# Reshaping a minibinder for phosphopantetheine adenylyltransferase

The target is phosphopantetheine adenylyltransferase: MRTAIFAGSFDPIHNGHLDIIERASKMYDEFTVAVTVNFSKKSLLTPEERIALIGELTKDMPNVKVVRIDGLRADYVNEHEFTADVRSLRNTADFNYEMPIAQGSAYLYNKTETVFLFTDPKWSFLSSTMIKEVASLGGDISEWVPANVLDTVRQKYEK

The starting binder is: MEEALEELRRVAEKYGAEISIFLFKPGEGFEPEYGFPVVVKKPNKKTGDFVSELFEVARKHNAALYVVVLPSKKSEEEAEEIFEELEESLR

A model of the two together, with the target as the first chain:
């Protein structure tokens, strides 16, 4: 049985993330989307909000489940012995940055291999940080995120 | 290293997979000492199984494997442009 994990803050999830989830989930028997929680970092959405939004977006994907990770990613990965740690790349610079990190992860992972998926180029400019920045200034993010995410992000910045 | 490369290509042939294989030596202090970036140009339903077999080969030869899967919706021209950028970056 081949299983994979795709972990991130997803604060918020955007169309680039969803593209990866849709494509990578078809490559594995089970696919886990893991919301990482960093208590030392201020987030826009609570972990519960992020899990709920992602769960709604993946409800029609029967092999996808959404989980929360409170500690080290590597500990969770090893405990569940995933076949693959899926990472997204937006561009070639991401790959040059990510290769040394994947090599370091190989030291930490018992059986898990890193697999990179290149995002659709139309999403290559997206990051959760950029989306939050644009939204906080009243910019239009409607084309970059799913509708449920759009509504939630707008509510966080209303007033 | 040459043996690992031949086995990787045989796995690609077995699956009818379109790939390009490169050689990468990570910076000082990393292990394994070398790795194979592998770009999968036209992913399909068998890509997950194919990639798993590639990792088996890499482990057998004590080499790193860095698999990059291109978007399946891309035209041949767009996929080739991404491939050319990756090739240039990996030199």
């Amino acid at each position: 049985m081949r299983t994979a994990i795709f972990a991130g803050s997803f604060d918020p999830i955007h169309n680039g993330h969803l593209d990866i989830i849709e494509r990578a989930s078809k490559m594995y028997d089970e696919f886990t989307v893991a919301v990482t929680v960093n208590f030392s970092k201020k987030s826009l959405l609570t972990p519960e909000e992020r899990i709920a939004l992602i769960g709604e977006l993946t409800k029609d994907m029967p092999n996808v489940k959404v989980v929360r990770i409170d500690g080290l990613r590597a500990d969770y990965v090893n405990e569940h012995e995933f076949t693959a740690d899926v990472r997204s790349l937006r561009n070639t610079a991401d790959f040059n940055y990510e290769m040394p990190i994947a090599q370091g992860s190989a030291y930490l992972y018992n059986k898990t291999e890193t697999v990179f998926l290149f995002t659709d180029p139309k999403w290559s400019f997206l990051s959760s940080t950029m989306i939050k920045e644009v939204a906080s200034l009243g910019g239009d993010i409607s084309e970059w995120v799913p509708a449920n995410v759009l509504d939630t992000v707008r509510q966080k910045y209303e007033k | 290293m040459e043996e690992a490369l031949e086995e990787l290509r045989r796995v690609a042939e077995k699956y009818g997979a379109e790939i390009s294989i490169f050689l990468f030596k990570p910076g000082e202090g990393f292990e394994p000492e070398y790795g194979f970036p592998v770009v999968v140009k036209k992913p399909n339903k068998k890509t997950g199984d194919f990639v798993s077999e590639l990792f088996e080969v890499a482990r057998k030869h004590n080499a790193a494997l860095y698999v990059v899967v291109l978007p399946s919706k891309k035209s041949e021209e767009e996929a080739e442009e991404i491939f050319e950028e990756l090739e240039e970056s990996l030199r």

Nothing here comes from experiment: all structures and binding effects are computational predictions.

## The binder's third strand and third helix

What would you expect Tyr66Asn + Val69Arg to do to binding strength? It is predicted to weaken it greatly. In the starting binder, Tyr66 rests against target Met99 and Ala102, while Val69 hydrogen-bonds backbone to backbone with target Phe116 and Phe118 and touches Leu117. The variant cannot be placed reliably on the target. Polar side chains probably suit these greasy sites poorly, though either mutation could be responsible.

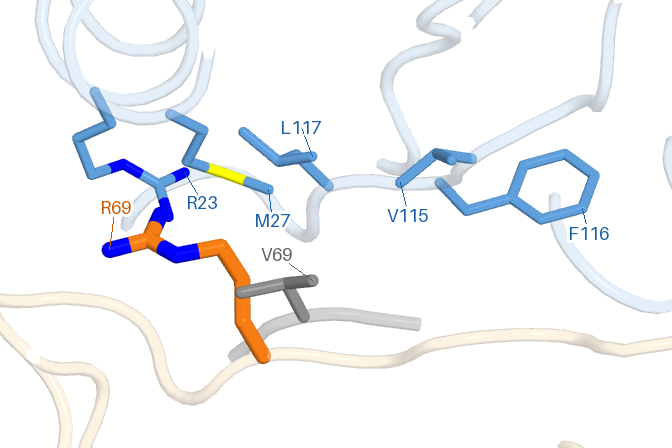
Val69Arg, laid onto the earlier pose, with the old side chain gray, the new one orange, and target residues including Val115, Phe116 and Leu117 blue. Throughout, dashed lines are the polar contacts of just the one model drawn; the discussion ignores those that don't recur across predictions.

What happens to affinity when Gly48Asn + Ser89Tyr is introduced? Predicted affinity falls. Binder Gly48 originally grazes target Arg2 and Met27, and binder Ser89 hydrogen-bonds to target Asn96. Both replacements are larger, so crowding is plausible, but there is no dependable pose to confirm it.

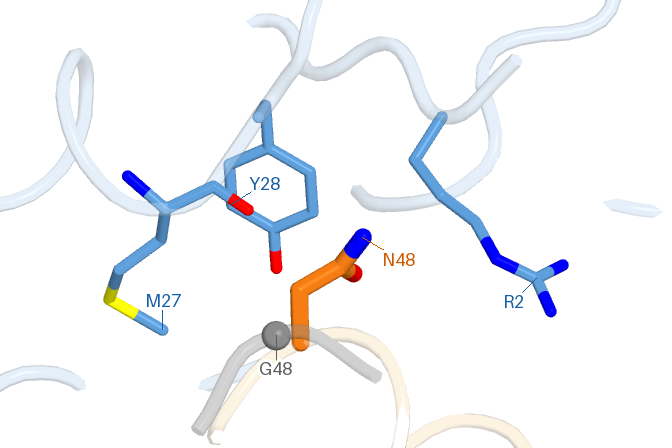
Gly48Asn beside target Arg2, Met27 and Tyr28.

Does the Leu86Ala variant hold the target more tightly? Seemingly not; its modelled grip stays similar. Binder Leu86 reaches target Thr92, Phe95 and Phe118, whereas alanine reaches only Phe95. New contacts elsewhere, including binder Thr47 against target Met27, may offset the loss.

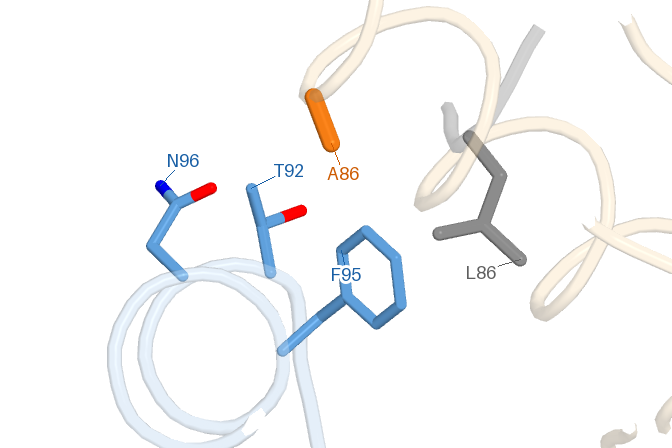
Leu86Ala near target Thr92, Phe95 and Asn96, with the old binder laid onto the new pose.

Does Pro71Ser + Glu85Asn improve binding? No, it is predicted to be roughly neutral. Binder Pro71, in a loop, lies against target Phe118, Asp120 and Pro121; serine instead meets target Arg23 and hydrogen-bonds to the Phe118 backbone. Binder position 85 gives up a faint touch on target Thr92. The pose shifts, apparently exchanging contacts for others of similar value.

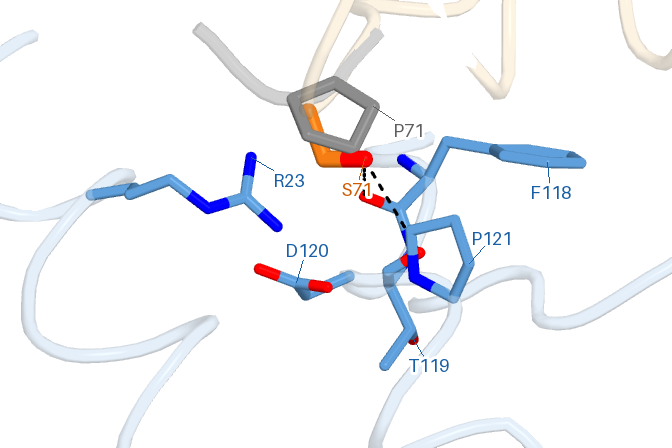
Pro71Ser with target Arg23, Phe118, Asp120 and Pro121.

## The second helix and the paired strand

What consequence does Phe55Asp have? Predicted binding becomes much weaker. Phe55, on the binder's second helix, covers target Glu113 and Val115, and with aspartate no convincing complex forms. The mutation likely removes useful nonpolar surface while placing a negative charge beside the target's glutamate.

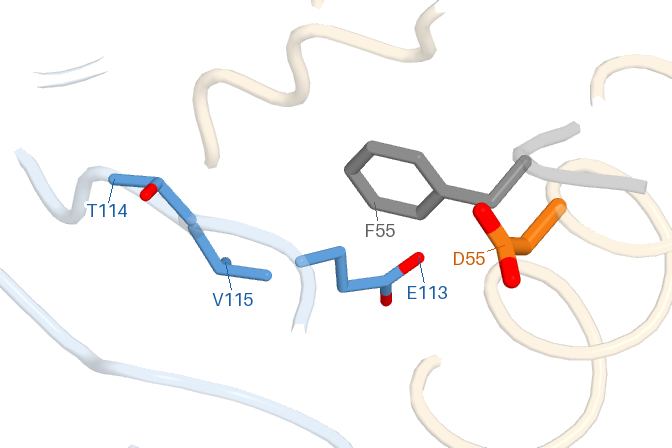
Phe55Asp beside target Glu113, Thr114 and Val115.

Does Val67Trp improve or worsen binding? It worsens predicted binding sharply. Binder Val67 pairs its backbone with that of target Phe116, and the tryptophan variant has no trustworthy pose. Strand pairing needs a close approach, which the bulky ring probably obstructs. The starting design remains the running best.

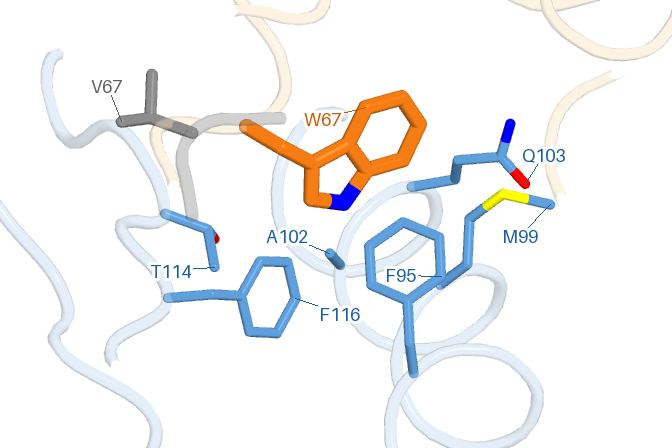
Val67Trp among target Phe95, Met99, Thr114 and Phe116.

What would you expect Asp49Glu to do, if anything? It is predicted to strengthen binding, and this variant becomes the running best. Asp49, on the binder's second helix, forms a salt bridge with target Arg2; the longer glutamate leans against that arginine instead. Elsewhere, binder Glu85 settles against target Thr92, while binder Leu86 leaves target Phe118. These exchanges do not clearly explain the gain.

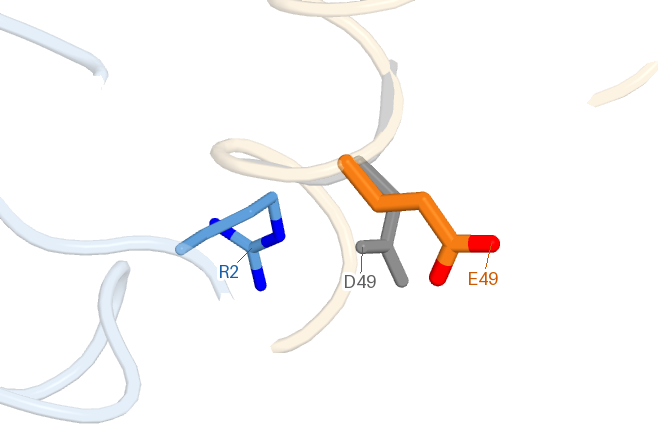
Asp49Glu next to target Arg2.

## The patch around target Phe95

What happens to affinity when Lys74Leu + Leu86Phe is added? Computed affinity rises, and both mutations join Glu49 in the running best. Lys74, in a binder loop, has no lasting target contact, but leucine there finds target Pro121. At binder position 86, leucine touches only target Phe95, while phenylalanine also reaches Leu89, Thr92 and Phe118. Either mutation could help by burying more nonpolar surface.

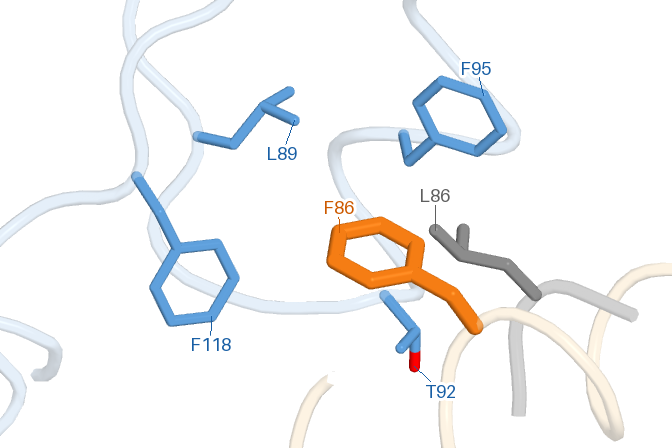
Leu86Phe among target Leu89, Thr92, Phe95 and Phe118.

Does the Pro37Leu + Phe86Leu variant hold on more tightly? Seemingly yes, and by a large predicted margin. Pro37, on the binder's second strand, makes no consistent contact, and leucine only brushes target Phe95. Restoring binder Leu86 narrows its reach to that same phenylalanine, which binder Ser89 now also touches. The contacts do not account for so large a gain; perhaps leucine suits the strand better than proline, which lacks a backbone hydrogen-bond donor. The running best now carries Leu37, Glu49 and Leu74.

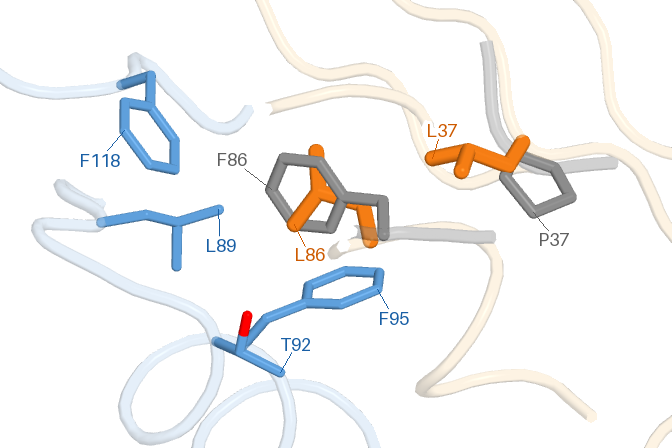
Pro37Leu + Phe86Leu with target Leu89, Thr92, Phe95 and Phe118.

Does Leu37Val + Ser89Ala improve binding? No, it makes predicted binding far worse. Binder Val37 sits more firmly against target Phe95 than leucine does. However, binder Ser89 contacts target Phe95 and hydrogen-bonds to Asn96, whereas alanine merely skims target Thr92 and Asn96. Losing the hydroxyl is a plausible cause, although it is not tested alone.

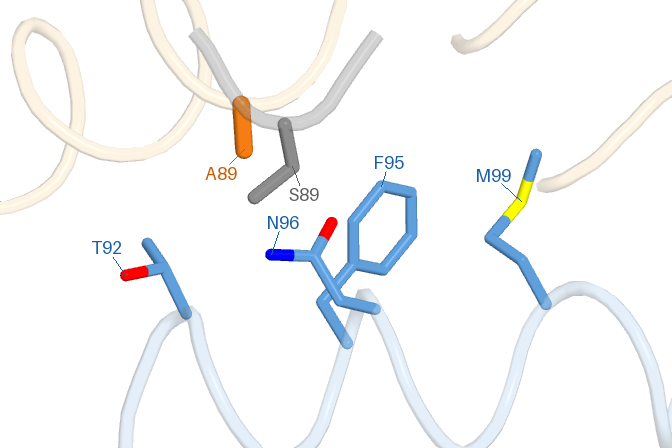
Ser89Ala near target Thr92, Phe95, Asn96 and Met99.

## The third strand and its surroundings

What consequence does Glu49Asp + Tyr66Phe have? Essentially none is predicted, and neither mutation is kept. Aspartate at binder position 49 regains the salt bridge with target Arg2, which glutamate by now scarcely reaches. Binder Phe66 retains tyrosine's contacts with target Phe95 and Met99, and touches Gln103 without the hydrogen bond. The ring may matter more than its hydroxyl, unless the two mutations cancel out.

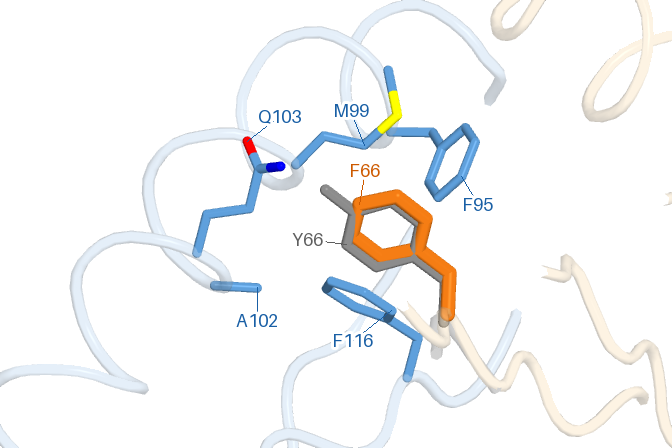
Tyr66Phe beside target Phe95, Met99 and Gln103.

Can you tell whether Gly48Phe + Val69Met improves or worsens binding? It is predicted to worsen it greatly. Where binder Gly48 hardly meets the target, phenylalanine presses against target Met27 and Tyr28. Binder Met69 keeps the strand pairing and adds target Val115, but loses valine's backbone hydrogen bond to target Arg23. Binder Val51 also parts from Val115, suggesting that the added bulk disturbs the existing fit.

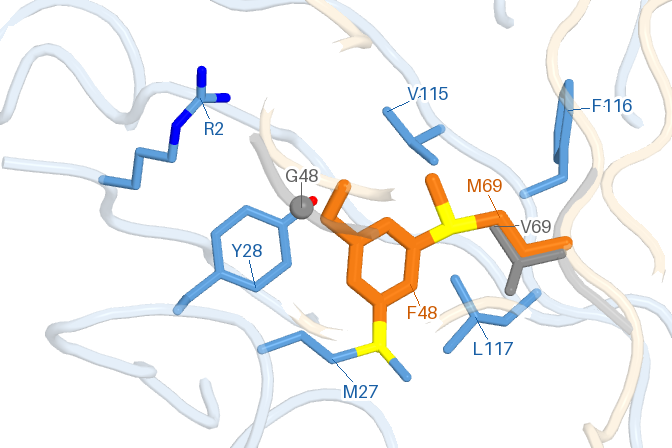
Gly48Phe + Val69Met with target Met27, Tyr28, Val115 and Leu117.

What would you expect from Ile82Lys + Leu86Ile? Much weaker binding is predicted. On the binder's third helix, Ile82 lies against target Phe118 and Leu86 against target Phe95; the variant finds no reliable binding position. A charge facing this aromatic patch is the likelier problem, though isoleucine's different branching could contribute.

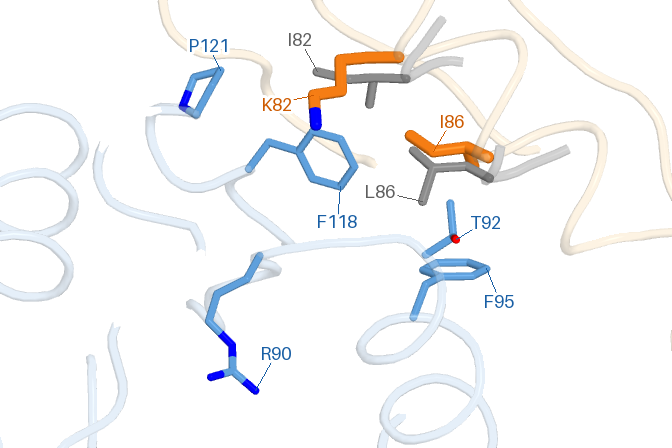
Ile82Lys + Leu86Ile near target Thr92, Phe95, Phe118 and Pro121.

What happens to affinity with Gly48Tyr + Pro71Gln? Modelled affinity falls steeply. Unlike glycine, binder Tyr48 spreads across target Met27, Tyr28, Val115 and Leu117. Binder Gln71 stays against target Arg23 and hydrogen-bonds to Asp19, but gives up proline's contact with target Phe118. As in the Phe48 variant, binder Val51 loses target Val115 and binder position 69 loses target Arg23, so a large residue at 48 may displace more valuable contacts.

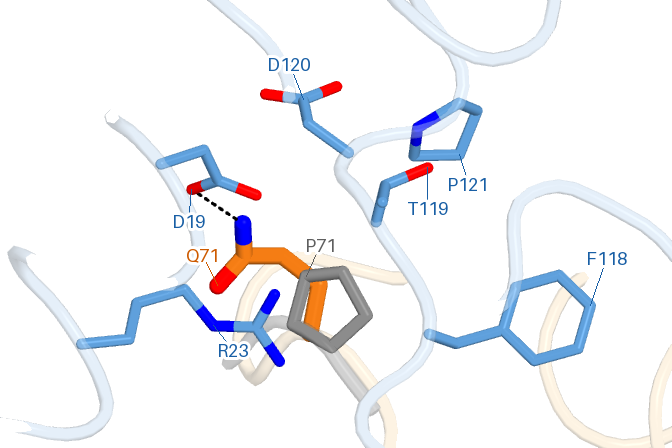
Pro71Gln with target Asp19, Arg23 and Phe118.

Does the Tyr66Asn + Leu70Asp variant hold the target more tightly? Seemingly not; its predicted grip loosens drastically. In the running best, binder Tyr66 engages target Phe95, Met99 and Gln103, while binder Leu70 rests on target Phe118 and hydrogen-bonds through its backbone to Arg23. The variant has no credible pose, probably because small polar side chains cannot cover this nonpolar surface. Neither mutation is kept.

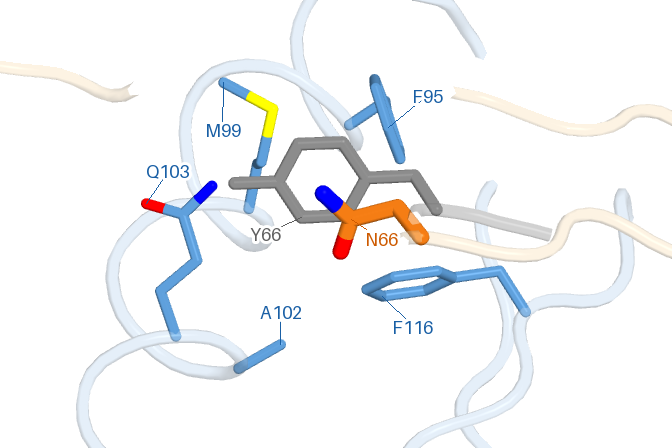
Tyr66Asn among target Phe95, Met99, Ala102 and Gln103.

## The interface as a whole

The best design overall carries Pro37Leu + Asp49Glu + Lys74Leu and is predicted to bind far better than the start.

Its sequence is: MEEALEELRRVAEKYGAEISIFLFKPGEGFEPEYGFLVVVKKPNKKTGEFVSELFEVARKHNAALYVVVLPSKLSEEEAEEIFEELEESLR

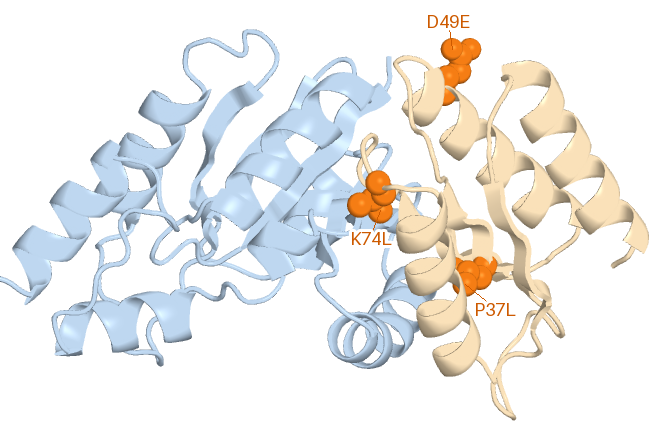
The final complex, with the target pale blue, the binder pale orange, and the side chains changed by Pro37Leu + Asp49Glu + Lys74Leu as orange spheres.

The predictions favor a binder whose Val67 and Val69 pair with the backbone of target Phe116 and Phe118, surrounded by nonpolar side chains. These include aromatic rings at binder positions 55 and 66, and aliphatic residues at 68, 70 and 82 against target Phe118. At the edges, binder Arg59 forms a salt bridge with target Glu113, and binder Ser89 hydrogen-bonds to target Asn96.

Leucines at binder positions 37 and 74 accompany predicted gains, though neither is tested alone. Glutamate at 49 helps on its own, but reverting it alongside Tyr66Phe changes little. Binder position 86 accepts alanine, leucine or phenylalanine.

The predictions disfavor aspartate at binder position 55 and tryptophan at 67. Paired mutations also argue, less directly, against bulk at 48 or 69, charge at 70 or 82, asparagine at 66, and replacing Ser89. Extra contacts alone do not ensure better predicted binding, especially when they disturb the fit around the paired strand.